# Nanobody substitutions against 5'-nucleotidase SurE

The target is the bacterial 5'-nucleotidase SurE.

Target sequence: MQILLTNDDGVYGDGLYAAWQALLDAGHDVFVCVPDRPRSACSHQITMHKPLRVKQIETPVGIAHASNGTPADCVPLALLQLMKTPPDLVVSGINLGPNLGDDVHYSGTVGGAMEGVLNGFRAVAISLVTHENPLWEGAARFLADFVPKAVALDLPRDTFLNVNVPNLPVESLKGARATSQGSRRYKGDITRHTAPVQGEYYWRGGEVVDRAESDDADVLVIKDGWISVTPLHVDITRRDAIATVASVL

Starting nanobody, numbered sequentially along the chain: EVQLLESGGGEVQPGGSLRLSCAASGFTFSDYVMSWYRQAPGKQREWVSTIGVALVTGYAESVKGRFTISRDNAKNTLYLQMSSLRAEDTAVYYCAALDGDREIIIFYDPEGYDYWGQGTLVTVKP

Predicted structure:
Amino acid sequence: MQILLTNDDGVYGDGLYAAWQALLDAGHDVFVCVPDRPRSACSHQITMHKPLRVKQIETPVGIAHASNGTPADCVPLALLQLMKTPPDLVVSGINLGPNLGDDVHYSGTVGGAMEGVLNGFRAVAISLVTHENPLWEGAARFLADFVPKAVALDLPRDTFLNVNVPNLPVESLKGARATSQGSRRYKGDITRHTAPVQGEYYWRGGEVVDRAESDDADVLVIKDGWISVTPLHVDITRRDAIATVASVL
Amino acid sequence: EVQLLESGGGEVQPGGSLRLSCAASGFTFSDYVMSWYRQAPGKQREWVSTIGVALVTGYAESVKGRFTISRDNAKNTLYLQMSSLRAEDTAVYYCAALDGDREIIIFYDPEGYDYWGQGTLVTVKP
């Protein structure tokens, strides 16, 4: 299958190469367009204030196209300009770090998948749930196995799949579950800093507080050793409340 | 040698429709990213829509849902179907071609394009 692979960790992120090699080993054609540097917490940001640029970088796995944009910039750049054939699937990942619960709203990894859907393509965001000592094999093998399944699924056009993989050896993963978006919040989270040249800046951090309204929430399933596959949609209309709103107009 | 010739412009009432065409010659049309740009009086040329070699389409937010770009590689022709036209769509519309294999390329940046047409005027009455 033809795969467009992007990420938000950039062209030097180890998760990119874990995904890329696994997809090639599974017999897929892979086109890589990624940021030239990490773009953590960029959300679905697009670049409006500067020209987008791309250059080719030879890597041991193949040619990567590195851009000065975000993952959401890379996707249309590849689709509209660089690729000679349309992809069957857009893959954003494998991200170093979870994208669970409310974090999906800030995620450049998720933003890449959302942009794929907005351009009319099936899309998967995939993240490894750790910030250190990553065990890429589980996520990479799952991704390679999942591609034909993700493409064949009968999903609404506005739907992408958000995958989170526990940082465990392959043999310790319990399998994969279809999940819902849980709640993930950060308590005590903003620290003020002063830089000598750029002036004041703020650092977001703090303690993670996870909540779930159901036992199929992504944040719970991950803690129990399952791969989480959450269908998300880009149409954020709360359709079951339209009639309620109409009742007061 | 290379030519991009736009046609189909004219006057239209608000809410009306027009179909623009761009006939291309002198290069291998199917190898090029094709775009429409427009320029209103006193403004800079702005991107409207792009269709790539892979036939993937993109639109400026101001025209999304109203304009449809297409291409016929057998006829070397680019199209822009415009509907629900508004006064702010009044502009000279340009066809542009960009080699899709270029390493430093921005389909939003008019300075990156290899070839341009002469333009066709679209006027949407107030």

All structures and changes in binding described here are computational predictions, and none has been checked by measurement.

## Step 1: G100L

G100L, in the binder's CDR3 loop, is predicted to impair binding. It replaces a flexible glycine with a branched hydrophobic residue. Neither the starting design nor the variant can be placed reliably on the target, so no contacts explain the result. The starting design remains the running best.

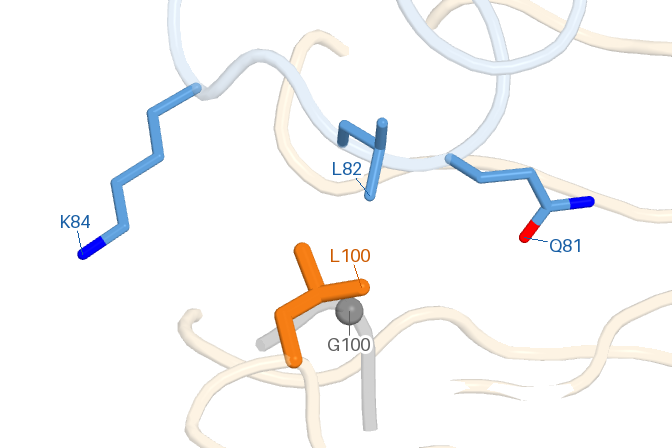
G100L with target Gln81, Leu82 and Lys84, showing the old residue in gray, the new side chain in orange and target residues in blue. In every panel, a dashed line is a polar contact in that particular model; the text goes by what most predictions agree on, which may be fewer bonds.

## Step 2: G52P

The calculation disfavors G52P in CDR2. Proline restricts the backbone far more than glycine does and may distort the loop. With both complexes uncertain, that is only an inference from general chemistry. The binder keeps Gly52.

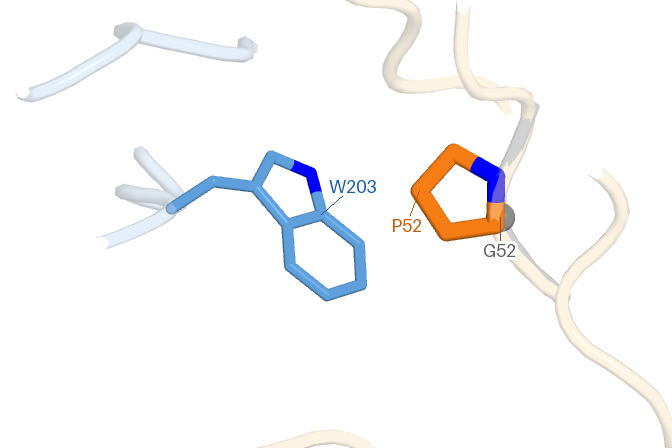
G52P with target Trp203, the old binder superimposed on the new pose.

## Step 3: R102Y

With R102Y in CDR3, predicted binding is reduced. A long, positively charged side chain gives way to a neutral aromatic one, but neither version has a well-defined position on the target, and the cause stays open. The substitution is dropped.

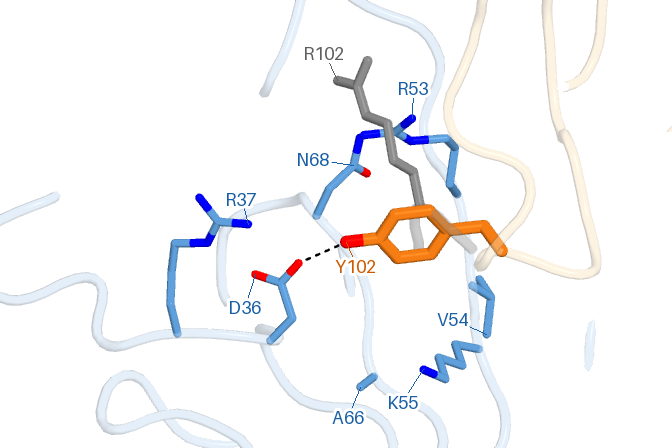
R102Y with target residues including Asp36, Arg37, Arg53 and Lys55, the old binder superimposed on the new pose.

## Step 4: V56D and D101N

V56D in CDR2 and D101N in CDR3 are together predicted to impair binding. The first puts a negative charge at a hydrophobic position, and the second removes a negative charge. There are no dependable contacts to compare, and the two effects cannot be separated. The starting design is still the running best.

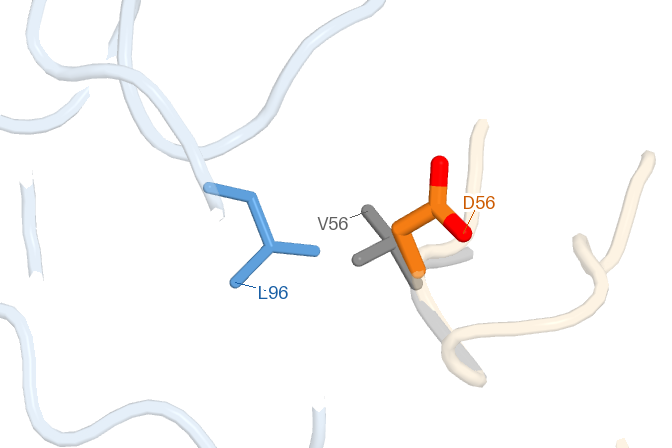
V56D with target Leu96, the old binder superimposed on the new pose.

## Step 5: F107M

F107M in CDR3 is predicted to improve binding. With Phe107 the binder's placement was uncertain, whereas with Met107 it settles on a defined site. The backbone of Met107 forms a hydrogen bond with the backbone of target Leu52, and the residue nestles against target Leu52, Pro76, Leu77 and Leu80.

Both side chains are hydrophobic, so the likely difference is shape: a flexible, unbranched methionine may follow this leucine-rich surface more closely than a rigid ring can. The F107M variant becomes the running best.

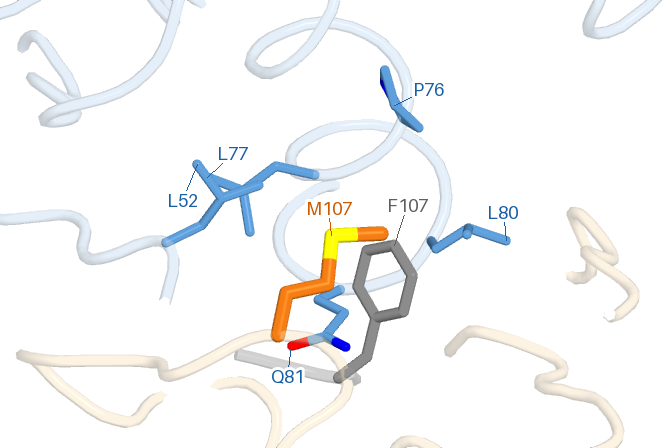
F107M with target Leu52, Pro76, Leu77, Leu80 and Gln81.

## Step 6: Y108F

Y108F, at the next CDR3 position, is disfavored by the calculation. Binder Tyr108 only brushes target Leu80 and Gln81, yet removing its hydroxyl leaves the complex poorly defined. Such light contacts do not explain the loss, though the hydroxyl might help organize the loop or keep its surface hydrated. Tyr108 stays.

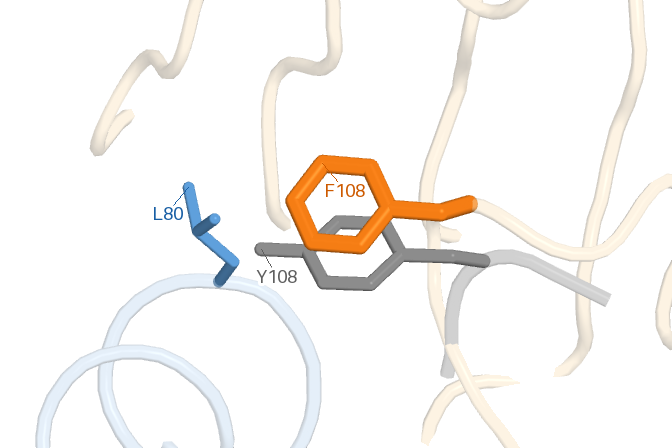
Y108F with target Leu80.

## Step 7: V53E

Predicted binding is sharply reduced by V53E in CDR2. Binder Val53 rests against Lys84 in a target loop, and the glutamate variant has no reliable placement. An acid beside a lysine may look attractive, but much of a lysine side chain is hydrocarbon. Valine plausibly suits that nonpolar stretch, while glutamate may have to shed water without reaching the charged tip. The binder retains Val53.

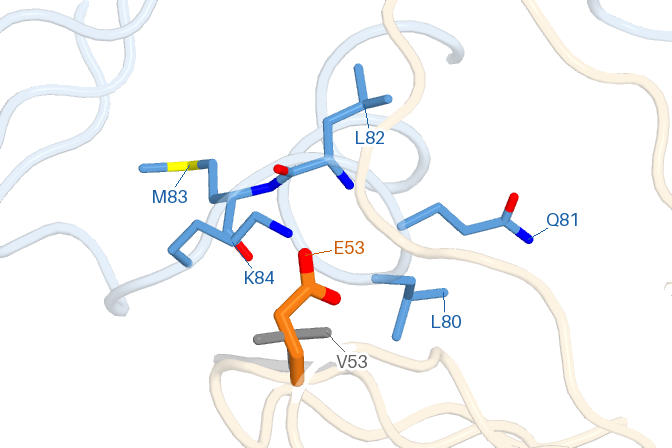
V53E with target Leu80 through Lys84, the variant superimposed on the earlier design's pose.

## Step 8: M107W

M107W in CDR3 is predicted to impair binding. Methionine's backbone hydrogen bond to target Leu52 and its contacts with the surrounding hydrophobic patch give way to an uncertain complex. Both phenylalanine and tryptophan fare worse than methionine here, which suggests that the patch accommodates a slender chain more readily than an aromatic ring. Met107 is kept.

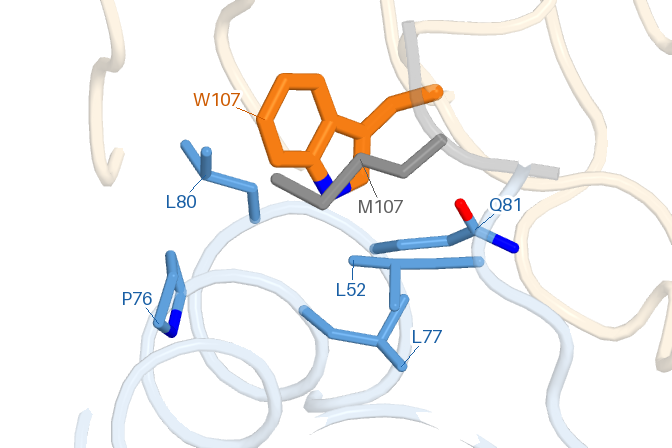
M107W with target Leu52, Pro76, Leu77, Leu80 and Gln81.

## Step 9: I104W

The calculation strongly disfavors I104W in CDR3. Binder Ile104 makes only glancing contact with Arg53 and Val54 on a target strand, and with tryptophan the binder no longer docks convincingly. Light contact need not mean spare room, and the large indole may keep CDR3 from lying along the strand. The running best is unchanged.

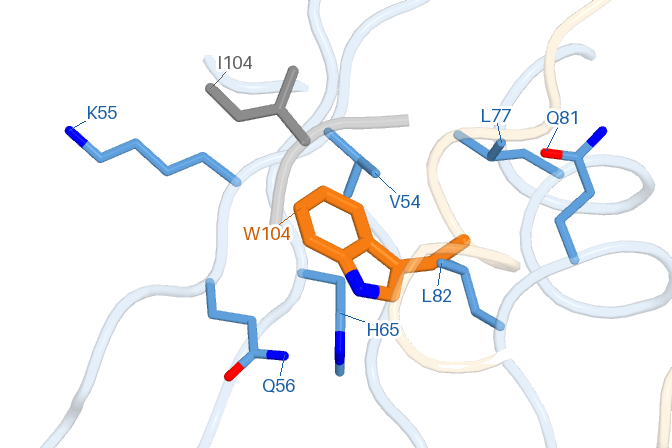
I104W with target residues including Val54, Gln56, His65 and Leu82, the variant superimposed on the earlier design's pose.

## Step 10: G58R and Y113Q

Combining G58R in CDR2 with Y113Q in CDR3 greatly reduces predicted binding. Binder Gly58 grazes target Leu80 and binder Tyr113 grazes target Gln81, both on a helix. The variant's position on the target is unresolved. Arginine could crowd the helix, or losing the tyrosine ring could unsettle CDR3, but this pair cannot distinguish the two. Neither substitution is carried forward.

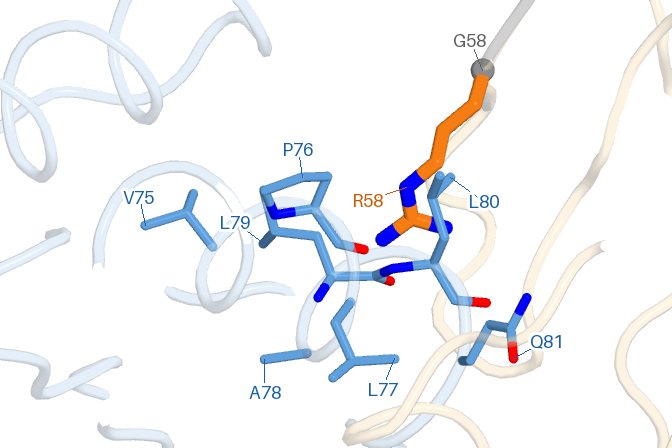
G58R with target Val75 through Gln81, the variant superimposed on the earlier design's pose.

## Step 11: G58Y

G58Y in CDR2 is predicted to impair binding severely. The faint contact between binder Gly58 and target Leu80 is replaced by a complex too uncertain to interpret. Both variants with a large residue here do badly, although only this one isolates the position. Space may be tight, or the backbone may need glycine's freedom. Gly58 remains.

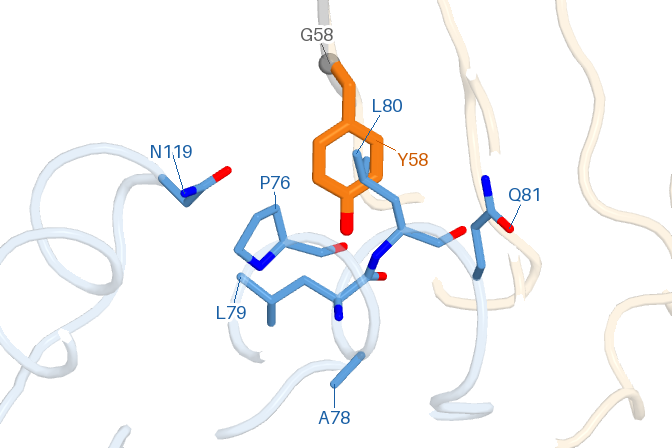
G58Y with target residues including Pro76, Leu79, Leu80 and Asn119, the variant superimposed on the earlier design's pose.

## Step 12: T57N

T57N in CDR2 is strongly disfavored by the calculation. Binder Thr57 only just reaches target Leu80, and the asparagine variant lacks a trustworthy pose. So slight a contact does not account for so large an effect. Threonine's branching near the backbone may support the local conformation, and the running best keeps it.

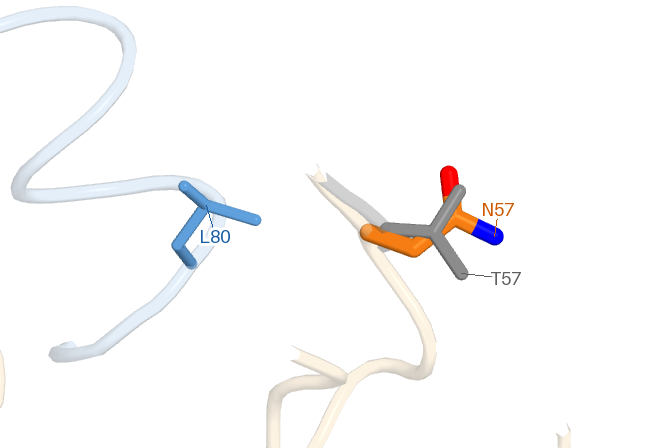
T57N with target Leu80, the variant superimposed on the earlier design's pose.

## Step 13: G100Y

Predicted binding is reduced with G100Y in CDR3. Binder Gly100 has marginal contact with target Gln81 and Lys84. Tyrosine could in principle extend that contact, but the binder's placement becomes unreliable, perhaps because the ring is too large or rigid for the site. The running best still carries F107M alone.

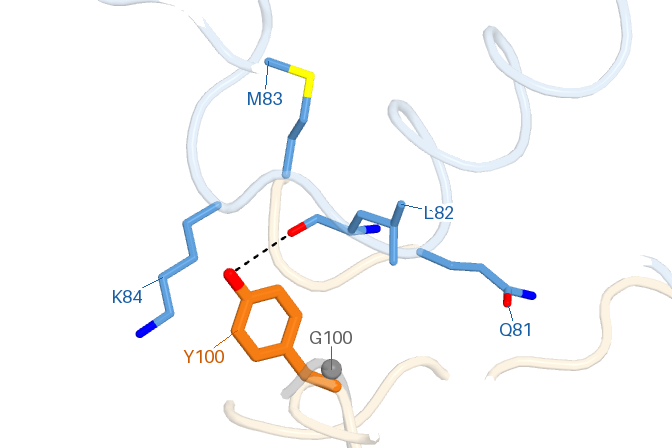
G100Y with target Gln81, Leu82, Met83 and Lys84.

## Step 14: L98R and G100L

L98R and G100L, both in CDR3, are together predicted to improve binding greatly. Binder Leu98 scarcely reached target Gln81, whereas Arg98 makes hydrogen bonds to it, including to its backbone. Arginine's length and hydrogen-bond donors suit such a polar site near the end of a helix. Meanwhile, Leu100 turns glycine's faint contacts with target Gln81 and Lys84 into packing against target Leu82, Met83 and Lys84.

The interface also shifts elsewhere. Binder Thr50 now sits against target Leu80, and binder Glu103 gains a backbone-to-backbone hydrogen bond with target Gln56. In exchange, target Lys84 loses its packing with binder Ala54 and its salt bridge with binder Asp101, and binder Met107 no longer rests on target Pro76.

G100L alone was disfavored in step 1, but in a design lacking Met107, and L98R has no test of its own here. The gain therefore belongs to the pair, and both join F107M in the running best.

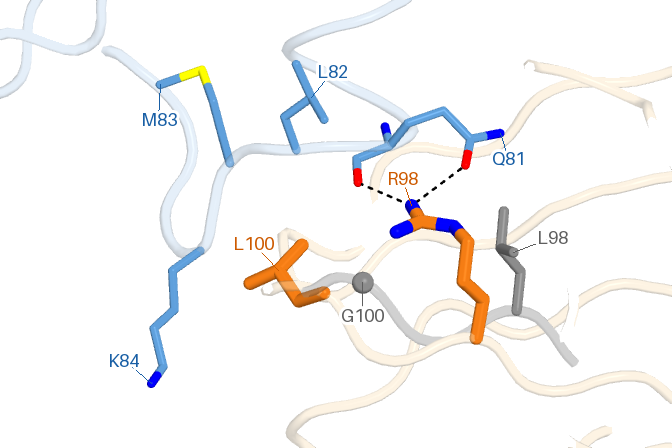
L98R and G100L with target Gln81, Leu82, Met83 and Lys84.

## Step 15: D101K and I106N

The calculation disfavors the CDR3 pair D101K and I106N. Binder Asp101 lightly touched target Gln56, while Lys101 finds no lasting partner. Binder Ile106 lay against target Arg53, and Asn106 instead hydrogen-bonds to that arginine and contacts target Pro51.

Despite the new bond, backbone hydrogen bonds are lost between binder Glu103 and target Gln56, and between binder Ile105 and target Val54. Loosening CDR3 from the target strand probably costs more than the new contacts return, though neither substitution can be singled out. Both are dropped.

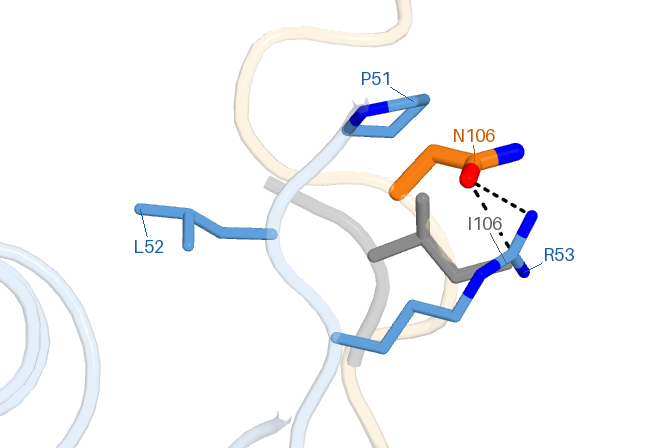
I106N with target Pro51, Leu52 and Arg53.

## Step 16: G52L and L100V

G52L in CDR2 together with L100V in CDR3 is predicted to impair binding heavily. In the running best, binder Gly52 skims target Leu80, and binder Leu100 lies against target Leu82, Met83 and Lys84. The double variant cannot be placed with confidence. Added bulk in CDR2 or shorter reach in CDR3 could be responsible, and this step alone cannot say which. The running best stands.

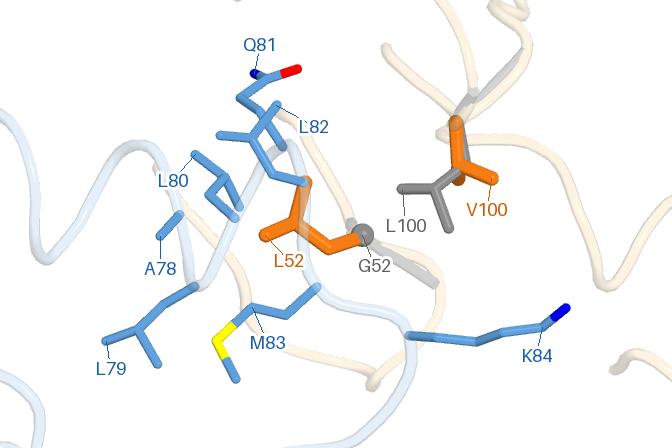
G52L and L100V with target Ala78 through Lys84, the variant superimposed on the earlier design's pose.

## Step 17: L100V

On its own, L100V is favored by the calculation. Binder Val100 keeps the packing against target Leu82 and Lys84 but gives up Met83, and binder Asp101 regains its salt bridge with target Lys84. The smaller side chain may leave room for this charge pair to form. Val100 enters the running best.

This variant differs from that of step 16 only at binder position 52, so the large predicted loss there traces to G52L, possibly through crowding near target Leu80.

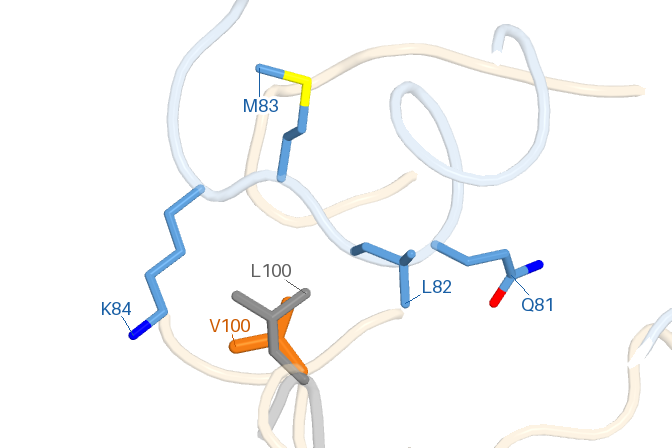
L100V with target Gln81, Leu82, Met83 and Lys84.

## The design with L98R, G100V and F107M

The best design of the series carries L98R, G100V and F107M. Its predicted binding is greatly improved over the start, and its interface is modelled with confidence.

Final sequence: EVQLLESGGGEVQPGGSLRLSCAASGFTFSDYVMSWYRQAPGKQREWVSTIGVALVTGYAESVKGRFTISRDNAKNTLYLQMSSLRAEDTAVYYCAARDVDREIIIMYDPEGYDYWGQGTLVTVKP

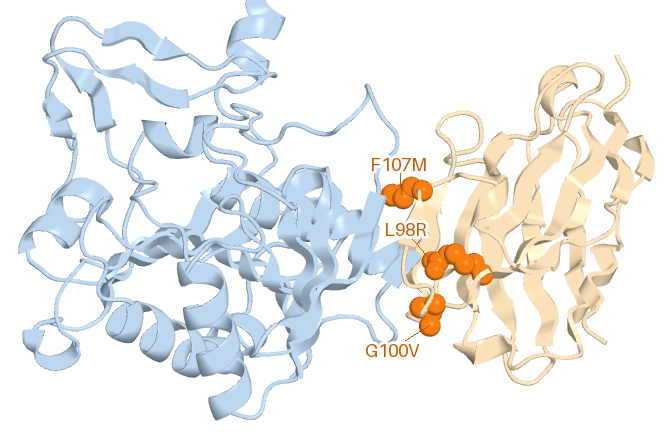
The whole final complex, with the target in pale blue, the binder in pale orange and the side chains that differ from the start as orange spheres.

## What this target wants from a binder

The predictions favor a CDR3 that runs along target Leu52 to Val54 and covers the neighboring helix. At binder position 107 they prefer flexible, hydrophobic methionine, which contacts target Leu52 and Leu77 while bonding backbone to backbone with Leu52. Binder Ile105 makes a similar bond with target Val54 and rests on target Leu82, and binder Ile106 lies against target Arg53.

Where the target helix gives way to a loop, the favored combination is a long hydrogen-bond donor, a compact hydrophobic residue and an acid. Binder Arg98 bonds to target Gln81, binder Val100 fits against target Leu82 and Lys84, and binder Asp101 pairs with that lysine.

Small, mostly nonpolar side chains complete the modelled interface. Binder Val33 meets target Gln81, binder Thr50 and Val56 share target Leu80, and Val56 also reaches target Leu79. Binder Val53 and Ala54 cover the target loop from Lys84 to Pro86.

The predictions argue against the aromatic residues tried at binder positions 100, 104 and 107, a negative charge at 53, bulky replacements for Gly52 or Gly58, and changes that loosen CDR3's backbone pairing with the target. They also favor keeping binder Thr57 and Tyr108, where even modest substitutions reduce predicted binding despite little direct contact.